# Editing a minibinder against nicotinamidase

The target is nicotinamidase from Methanosarcinaceae.

Target sequence: MGSVEKGETLKALVIIDMTNDFVYDTYDYEGTLYEGKLVAPMGKAIVDNIAKLVIKVVKGGTVSVFRLPKDHASAFMNPELELKIAELGINEVFITGLVEEVCIYINSMGFLERGFKTNIVKGCTAPFNKEKGREAFRELTECGAKMVDDIPDDIKVILLLEDEHDENSEEIKSGAWPPHNMKGTPGALTVKTIRDALEERI

Starting binder sequence: MEGVRVEDYAEVISREQVEEERRAAEERARRRRAASGDSEVSLRMRLIPMPGAAEDKVLFYVSLVIRRGRRARRRRR

Computed backbone of the complex, before any changes:
């Protein structure tokens, strides 16, 4: 058996919005200091925890990594996500990233609504506002999400679900949020610590 | 996944628009139910805060969850 059998169900580590603009007040890119454009104050505290999960996954065997940009808080507004999930046979997800009351909340609800086993990894998420984050997680657990301490050994897929905007994006054009995660900018890059962890599979 | 389809849409709206947008979503769900025969159609509407926003805006997310022939799933009332 040199290939994955038809109908096999896989587990994915999902990393939401761990990009420079959301994580760091300042960051270095190629010798220049930049300012984060929409920083979640507690985001930097989870970077190392997520990187450890990534290292566990990539060193545990063959893994596929996919970056799926999203122009909305929900990655399900990107039709490539559902196509990729169906192609790979994913039915269980382990959610990490930012922020608990916005992108974590809506994407976790999106997975739950579609019948996925949905797990949120403790210590690997952060809110913009702590109380709003707690409210979101209360609702998520009432809807069937599980809070877990660790990931299983058999994760085969890593999904990076990351904001990527241009001047025409509704969230930007409406004036509701400042420009952030703009396509082609250092602010839209996955944070270096996580990028480095992903490269250990090479 | 199997036997479940979700139709999503989202908008950035002002708080003044919430009731109008709720009514529009309910009408869309009604039409979808009428078109879906014996399928179960659930409407979910969510108002999501926009931290760091410059104006009084919210994210309005709507999901129509359509269940057809789900394994082991039975209609319950």
């Amino acid at each position: 058996m040199g290939s994955v059998e038809k109908g096999e169900t896989l587990k994915a580590l999902v990393i939401i919005d761990m990009t420079n603009d959301f994580v760091y007040d300042t960051y270095d890119y190629e010798g220049t200091l930049y300012e984060g454009k929409l920083v979640a104050p507690m985001g930097k505290a989870i970077v190392d925890n997520i990187a450890k999960l990534v290292i566990k996954v990539v060193k545990g065997g063959t893994v596929s990594v996919f970056r799926l940009p999203k122009d909305h808080a929900s990655a399900f507004m990107n039709p490539e996500l559902e196509l990729k999930i169906a192609e790979l046979g994913i039915n269980e997800v382990f959610i990490t990233g930012l922020v608990e009351e916005v992108c974590i909340y809506i994407n976790s609800m999106g997975f739950l609504e579609r019948g996925f086993k949905t797990n949120i990894v403790k210590g690997c998420t952060a809110p913009f506002n702590k109380e709003k984050g707690r409210e979101a997680f209360r609702e998520l657990t009432e809807c069937g999400a599980k809070m877990v301490d660790d990931i299983p050994d058999d994760i085969k897929v890593i999904l990076l679900l990351e904001d990527e905007h241009d001047e025409n994006s509704e969230e930007i054009k409406s004036g509701a949020w400042p420009p952030h995660n703009m396509k082609g900018t250092p602010g839209a890059l996955t944070v270096k610590t996580i990028r480095d962890a992903l490269e250990e599979r090479i | 996944m199997e036997g479940v389809r979700v139709e999503d849409y989202a908008e950035v709206i002002s708080r003044e628009q919430v009731e109008e947008e709720r009514r529009a979503a309910e009408e869309r769900a009604r039409r979808r139910r009428a078109a879906s025969g014996d399928s179960e159609v659930s409407l979910r509407m969510r108002l999501i805060p926009m931290p760091g926003a410059a104006e009084d805006k919210v994210l309005f997310y709507v999901s129509l969850v359509i269940r057809r022939g789900r394994r082991a799933r039975r209609r319950r009332r």

All structures and binding effects described here are predicted by computation rather than measured in a laboratory.

## The binder's strands and the target's helices

Would you expect Y61R to loosen the starting binder's hold on the target?

Result: Yes, the predicted hold is far looser. Y61, on the binder's third strand, lies against target S74 and I106. With arginine there, no reliable bound arrangement emerges, suggesting that this design depends on the ring's packing. The starting design remains the baseline, the best so far.

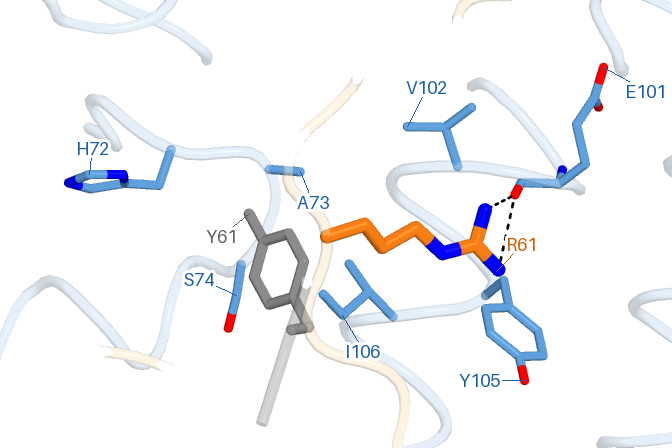
Y61R near target S74, V102 and I106, with the old side chain gray, the new one orange and target residues blue. These views use one predicted model apiece and draw its polar contacts as dashes; only those that persist from model to model count as bonds in the text.

Does R44G weaken or strengthen the binder's grip?

Result: It weakens the modelled grip. R44, on the binder's second strand, rests against target E113, whereas glycine makes no lasting contact. Removing a positive charge beside an acid probably hurts, and glycine may also make the strand floppier.

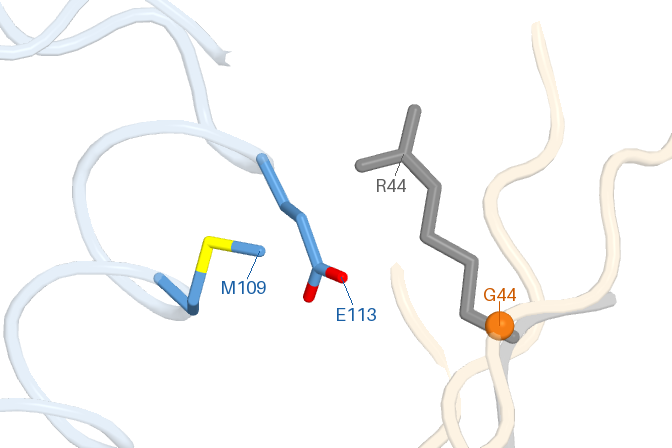
R44G beside target M109 and E113.

Is the D8E mutant predicted to be the better binder?

Result: Yes, predicted far better, and it becomes the baseline. On the binder's first strand, either acid forms a salt bridge with target R114 while lying near the like-charged E113. Glutamate's extra carbon apparently supplies useful reach: it adds a hydrogen bond to target S74 and packing against F76. Binder Y9 also meets target M77, although hydrogen bonds to target E170 and Y105 are lost elsewhere.

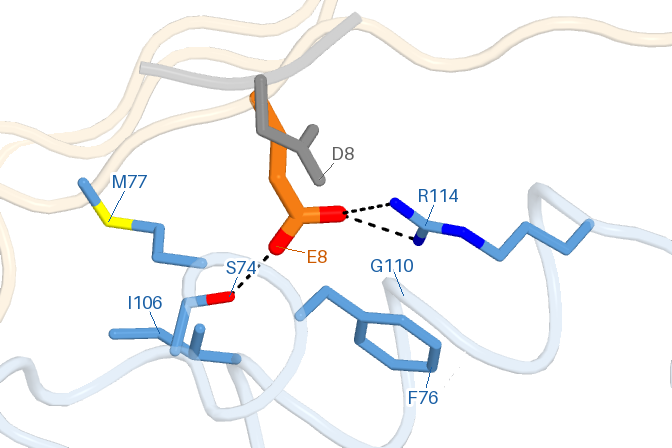
D8E among target S74, F76, M77 and R114.

Is the effect of M1R+Y9T+A10V+L59F on affinity enhancing, neutral or detrimental?

Result: Enhancing, by prediction, and all four edits join the baseline. Binder A10 and L59 only graze the target, but the larger V10 settles against target S74 and I106, and F59 against A73, V102, E171 and W177. Replacing a loose M1, binder R1 contacts target F116 and forms a hydrogen bond between its backbone and that of target R114. Binder T9 keeps the contact with target M77, and the hydrogen bonds to target E170 and Y105 return. Fuller hydrophobic packing plausibly helps, but no single edit can be credited.

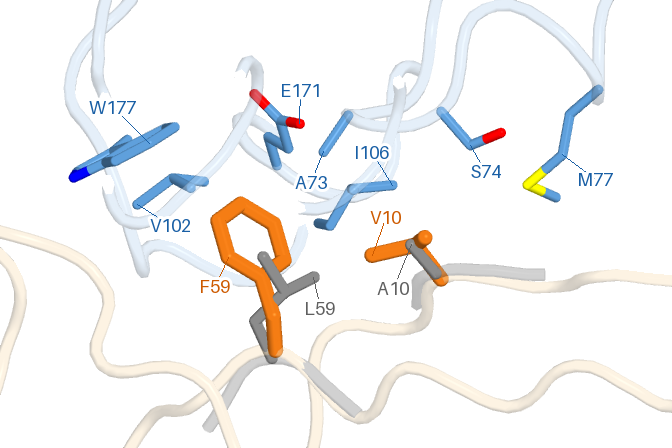
A10V and L59F against target A73, S74, V102, I106 and W177.

On this baseline, would you expect Y61R to loosen the hold?

Result: No, the predicted hold is about the same, and the baseline keeps tyrosine. Binder Y61 now lies against target Y105, I106 and M109. Arginine retains the last two and forms a salt bridge with target E113, though it nears the positive R114. Support from the newer contacts may explain why a previously damaging edit is tolerated.

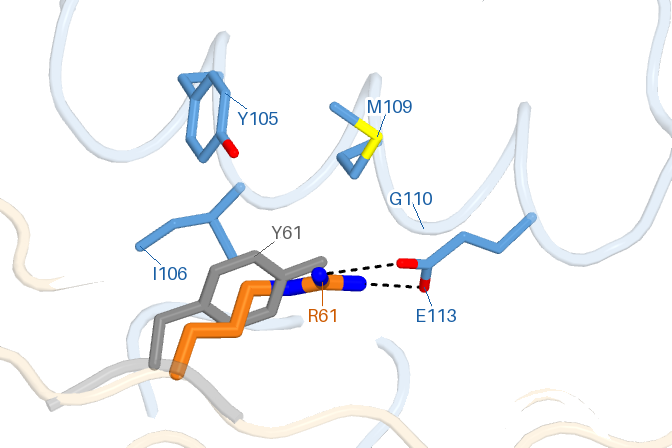
Y61R beside target Y105, I106, M109 and E113.

## The binder loop at target W177 and the nearby strands

Does V4E+P49I+M50W+R67K weaken or strengthen the grip?

Result: It greatly weakens the predicted grip. Binder positions 4, 49 and 67 have little target contact before or after. In the loop, M50 touches target A176 and W177, while tryptophan leaves A176 and extends to F22, L38, V99 and V102. Hydrogen bonds from binder P51 to target W177 and binder R46 to target Y105 disappear. The bulky ring may displace the loop, though it is not tested alone.

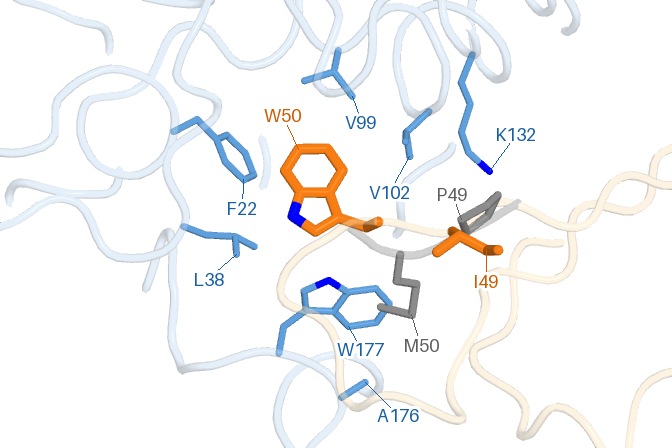
M50W and P49I near target F22, L38, V102 and W177.

Is E11K+V12I+R44K+M50I predicted to give the better binder?

Result: No, predicted worse. Binder K44 keeps the salt bridge to target E113 but lacks arginine's contacts with E139 and M109. Binder I50 gives up target A176, and the loop's backbone hydrogen bond to target W177 goes. Binder I12 keeps valine's contacts and adds target S174, while position 11 stays peripheral. The losses at 44 and 50 are plausible causes.

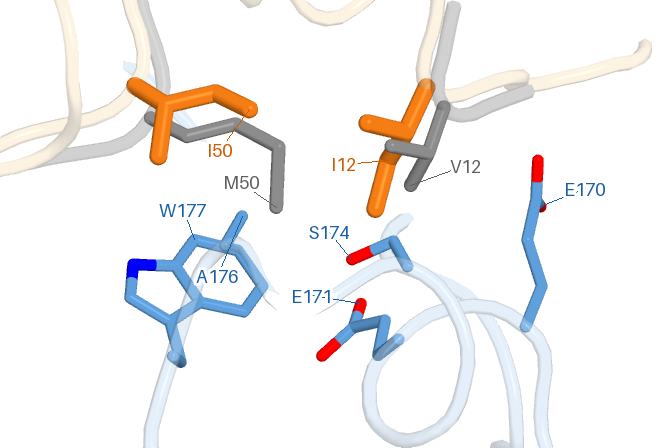
V12I and M50I near target E170, E171, A176 and W177.

How would you classify R46K+K57P+F59Y+Y61Q: enhancing, neutral or detrimental?

Result: Strongly detrimental to computed affinity, with no dependable placement on the target. In the baseline, binder R46 links target Y105 and E139, K57 touches target A176, and F59 and Y61 cover hydrophobic surface. Proline could also disrupt the third strand, but these effects cannot be separated.

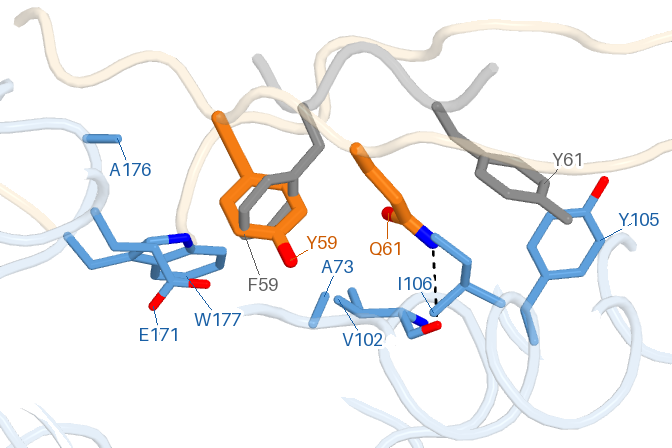
Y61Q and F59Y with target A73, V102, Y105, I106 and W177.

Would you expect R1I+E11Q+P49I+M50E to loosen the hold?

Result: Yes, the modelled hold loosens greatly. Binder I1 touches target G115 and lacks the backbone bond to R114, while positions 11 and 49 remain marginal. Binder E50 lies against target V102, F128 and W177, probably poor surroundings for a charge. Hydrogen bonds to target Y105 and W177 also vanish.

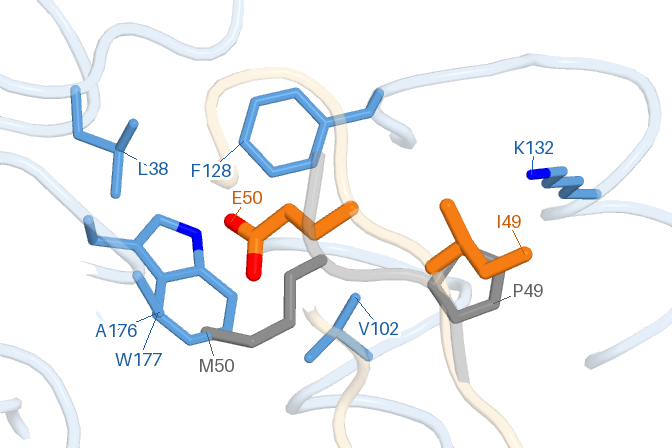
M50E and P49I near target V102, F128, K132 and W177.

Does P51A weaken or strengthen the grip?

Result: Neither, the predicted grip is essentially unchanged, and proline stays. Alanine loses target V102 but keeps F128 and the backbone hydrogen bond to W177. Backbone placement seems to matter more here than the proline ring.

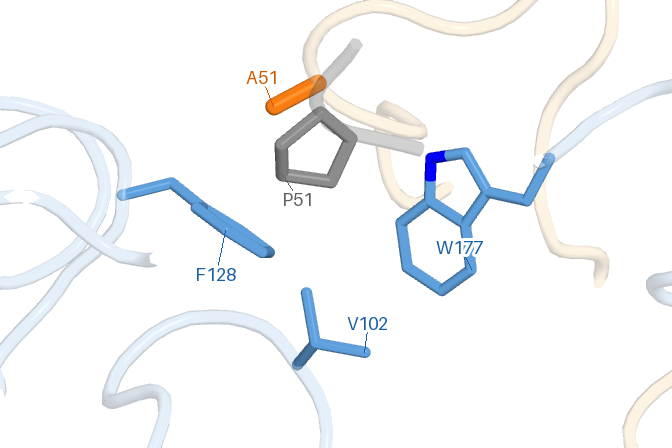
P51A beside target V102, F128 and W177.

## Strand contacts with the target's glutamates

Is the V12Y mutant predicted to be the better binder?

Result: No, predicted far worse. Binder V12, on the first strand, nestles against target E170 and E171, with a backbone hydrogen bond to E170. Tyrosine trades that bond for one to E171 and also reaches S174. Binder T9, R46 and F59 each lose a contact, suggesting that the large ring shifts the sheet.

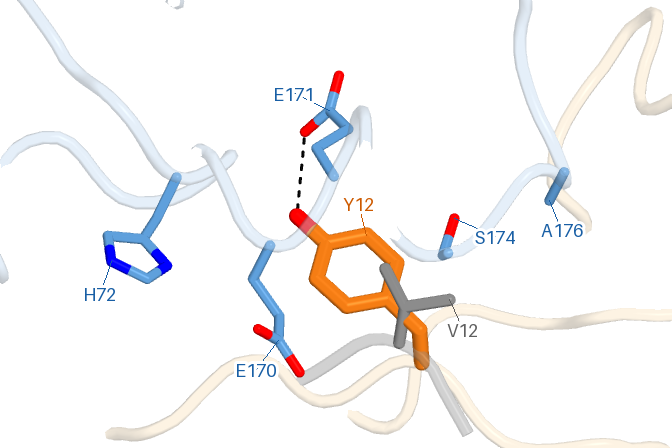
V12Y near target E170, E171 and S174.

Is R1K+R44E+R46W+G52A enhancing, neutral or detrimental?

Result: Strongly detrimental in prediction, leaving no trustworthy bound structure. Baseline R44 forms salt bridges with target E113 and E139, and R46 also pairs with E139. Replacing these arginines with an acid and a bulky ring likely spoils the charge match. The edits at binder R1, bonded to target R114, and G52, close to target W177, may contribute.

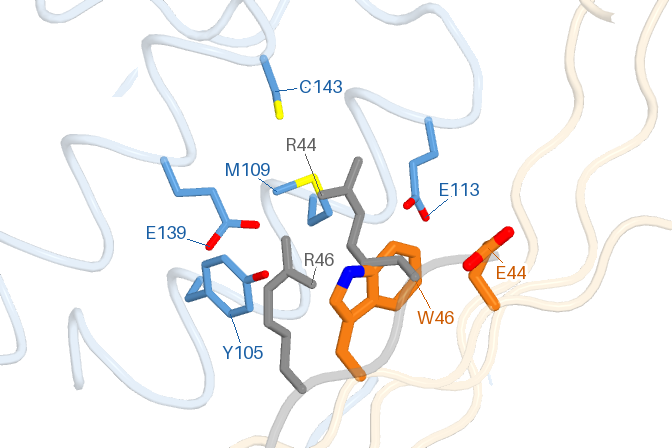
R46W and R44E, laid onto the baseline's pose, near target Y105, E113 and E139.

Would you expect V6I+R46V+M50A+Y61A to loosen the hold?

Result: Yes, the computed hold is far looser, and the binder cannot be placed reliably. Baseline V6 sits against target E113 and R114, where isoleucine adds bulk. The other edits shorten side chains that reach target Y105, M109, E139 and W177, probably removing too much support at once.

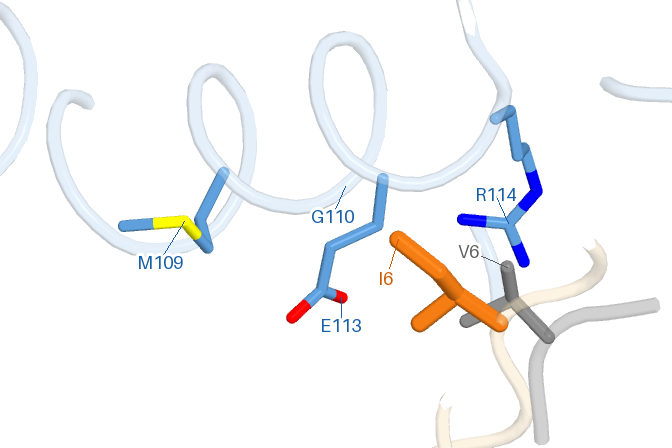
V6I, laid onto the baseline's pose, beside target E113 and R114.

## The binder loop beside target A176

Does A54T weaken or strengthen the grip?

Result: Neither, the modelled grip is about the same, so alanine stays. Both residues merely brush target A176, which may explain the indifference.

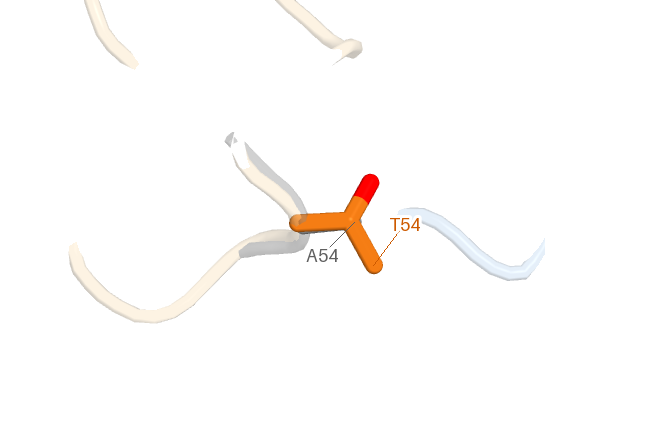
A54T, with no target residue close enough to be drawn.

Is the A53L mutant predicted to be the better binder?

Result: No, predicted worse. Binder A53 rests on target A176, whereas leucine contacts W177 instead. That exchange alone does not explain the decline.

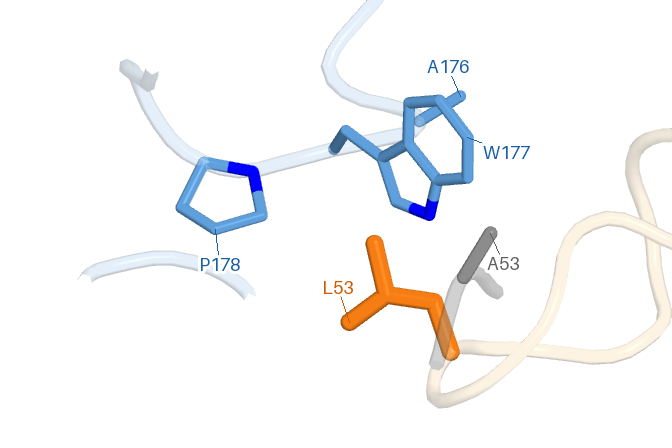
A53L near target A176, W177 and P178.

## The binder's sheet over target Y105 and I106

How would you classify Y61F: enhancing, neutral or detrimental?

Result: Detrimental to predicted affinity. Phenylalanine keeps tyrosine's contacts with target Y105, I106 and M109, so packing offers no clear reason. Since arginine is tolerated on this same baseline, a polar tip may be useful here.

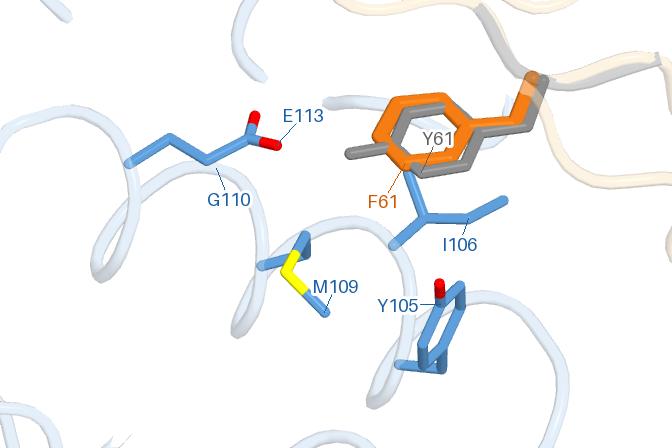
Y61F against target Y105, I106 and M109.

Would you expect R1L+E8D+V12G+I48L to loosen the hold?

Result: Yes, it is predicted to loosen greatly. Binder L1 and G12 lack the backbone bonds to target R114 and E170, respectively. Binder D8 loses target F76, and L48 loses target V102. Undoing the favorable D8E edit probably contributes, although its share is unknown.

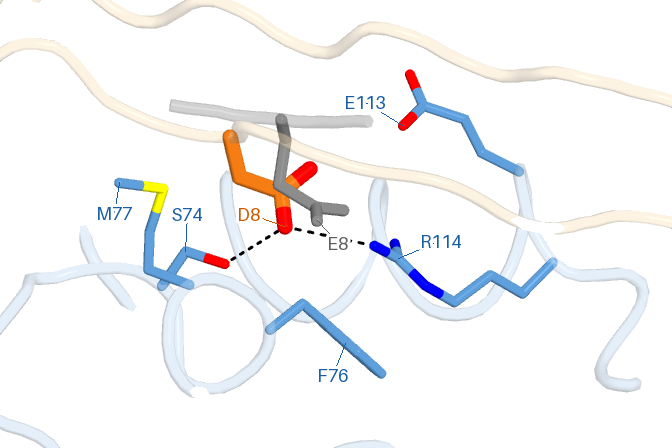
E8D among target S74, F76, E113 and R114.

Does V4I+R46K+Y61K+S63A weaken or strengthen the grip?

Result: It greatly weakens the predicted grip, and no convincing complex emerges. Baseline V4 is peripheral, but binder R46 and S63 hydrogen-bond to target Y105 and E113, respectively, and Y61 covers the same helix. Lysine lacks arginine's branched tip and tyrosine's ring, and alanine lacks serine's hydroxyl, so several losses may combine.

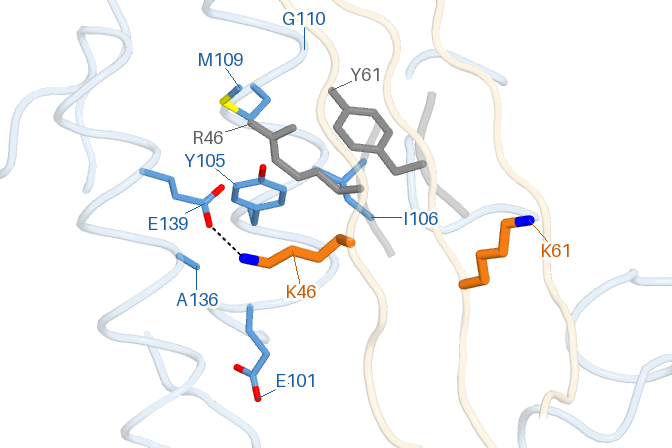
R46K and Y61K with target Y105, I106, M109 and E139.

## The whole interface

The best design carries M1R+D8E+Y9T+A10V+L59F and is predicted to bind far better than the start, with a confidently modelled interface.

Final binder sequence: REGVRVEETVEVISREQVEEERRAAEERARRRRAASGDSEVSLRMRLIPMPGAAEDKVFFYVSLVIRRGRRARRRRR

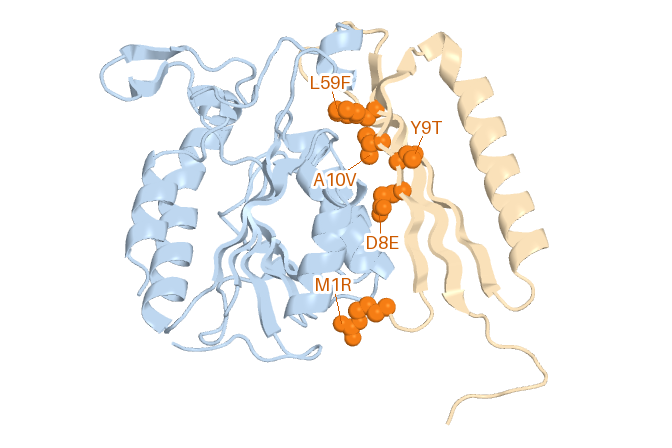
The final complex, with the target pale blue, the binder pale orange and side chains that differ from the start as orange spheres.

The predictions most clearly favor glutamate at binder position 8, reaching target F76 and R114. They also favor arginine at 44 and, on evidence from combined edits, at 46, facing the acidic patch of target E113 and E139. Binder V10, I48 and F59 supply hydrophobic packing around target V102 and I106, though none is tested alone. Position 61 suits tyrosine, with arginine comparable only in the improved design.

The favored design keeps backbone hydrogen bonds from binder positions 1 and 6 to target R114, from 12 to target E170, and from 51 to target W177. It has compact side chains at 12 and 53 and methionine at 50, while P51A and A54T are tolerated.

The predictions argue against glycine at binder position 44, tyrosine at 12, leucine at 53 and phenylalanine at 61, and less directly against replacing R46 or M50. Added bulk appears most useful where it fills a gap and leaves the backbone hydrogen bonds in place.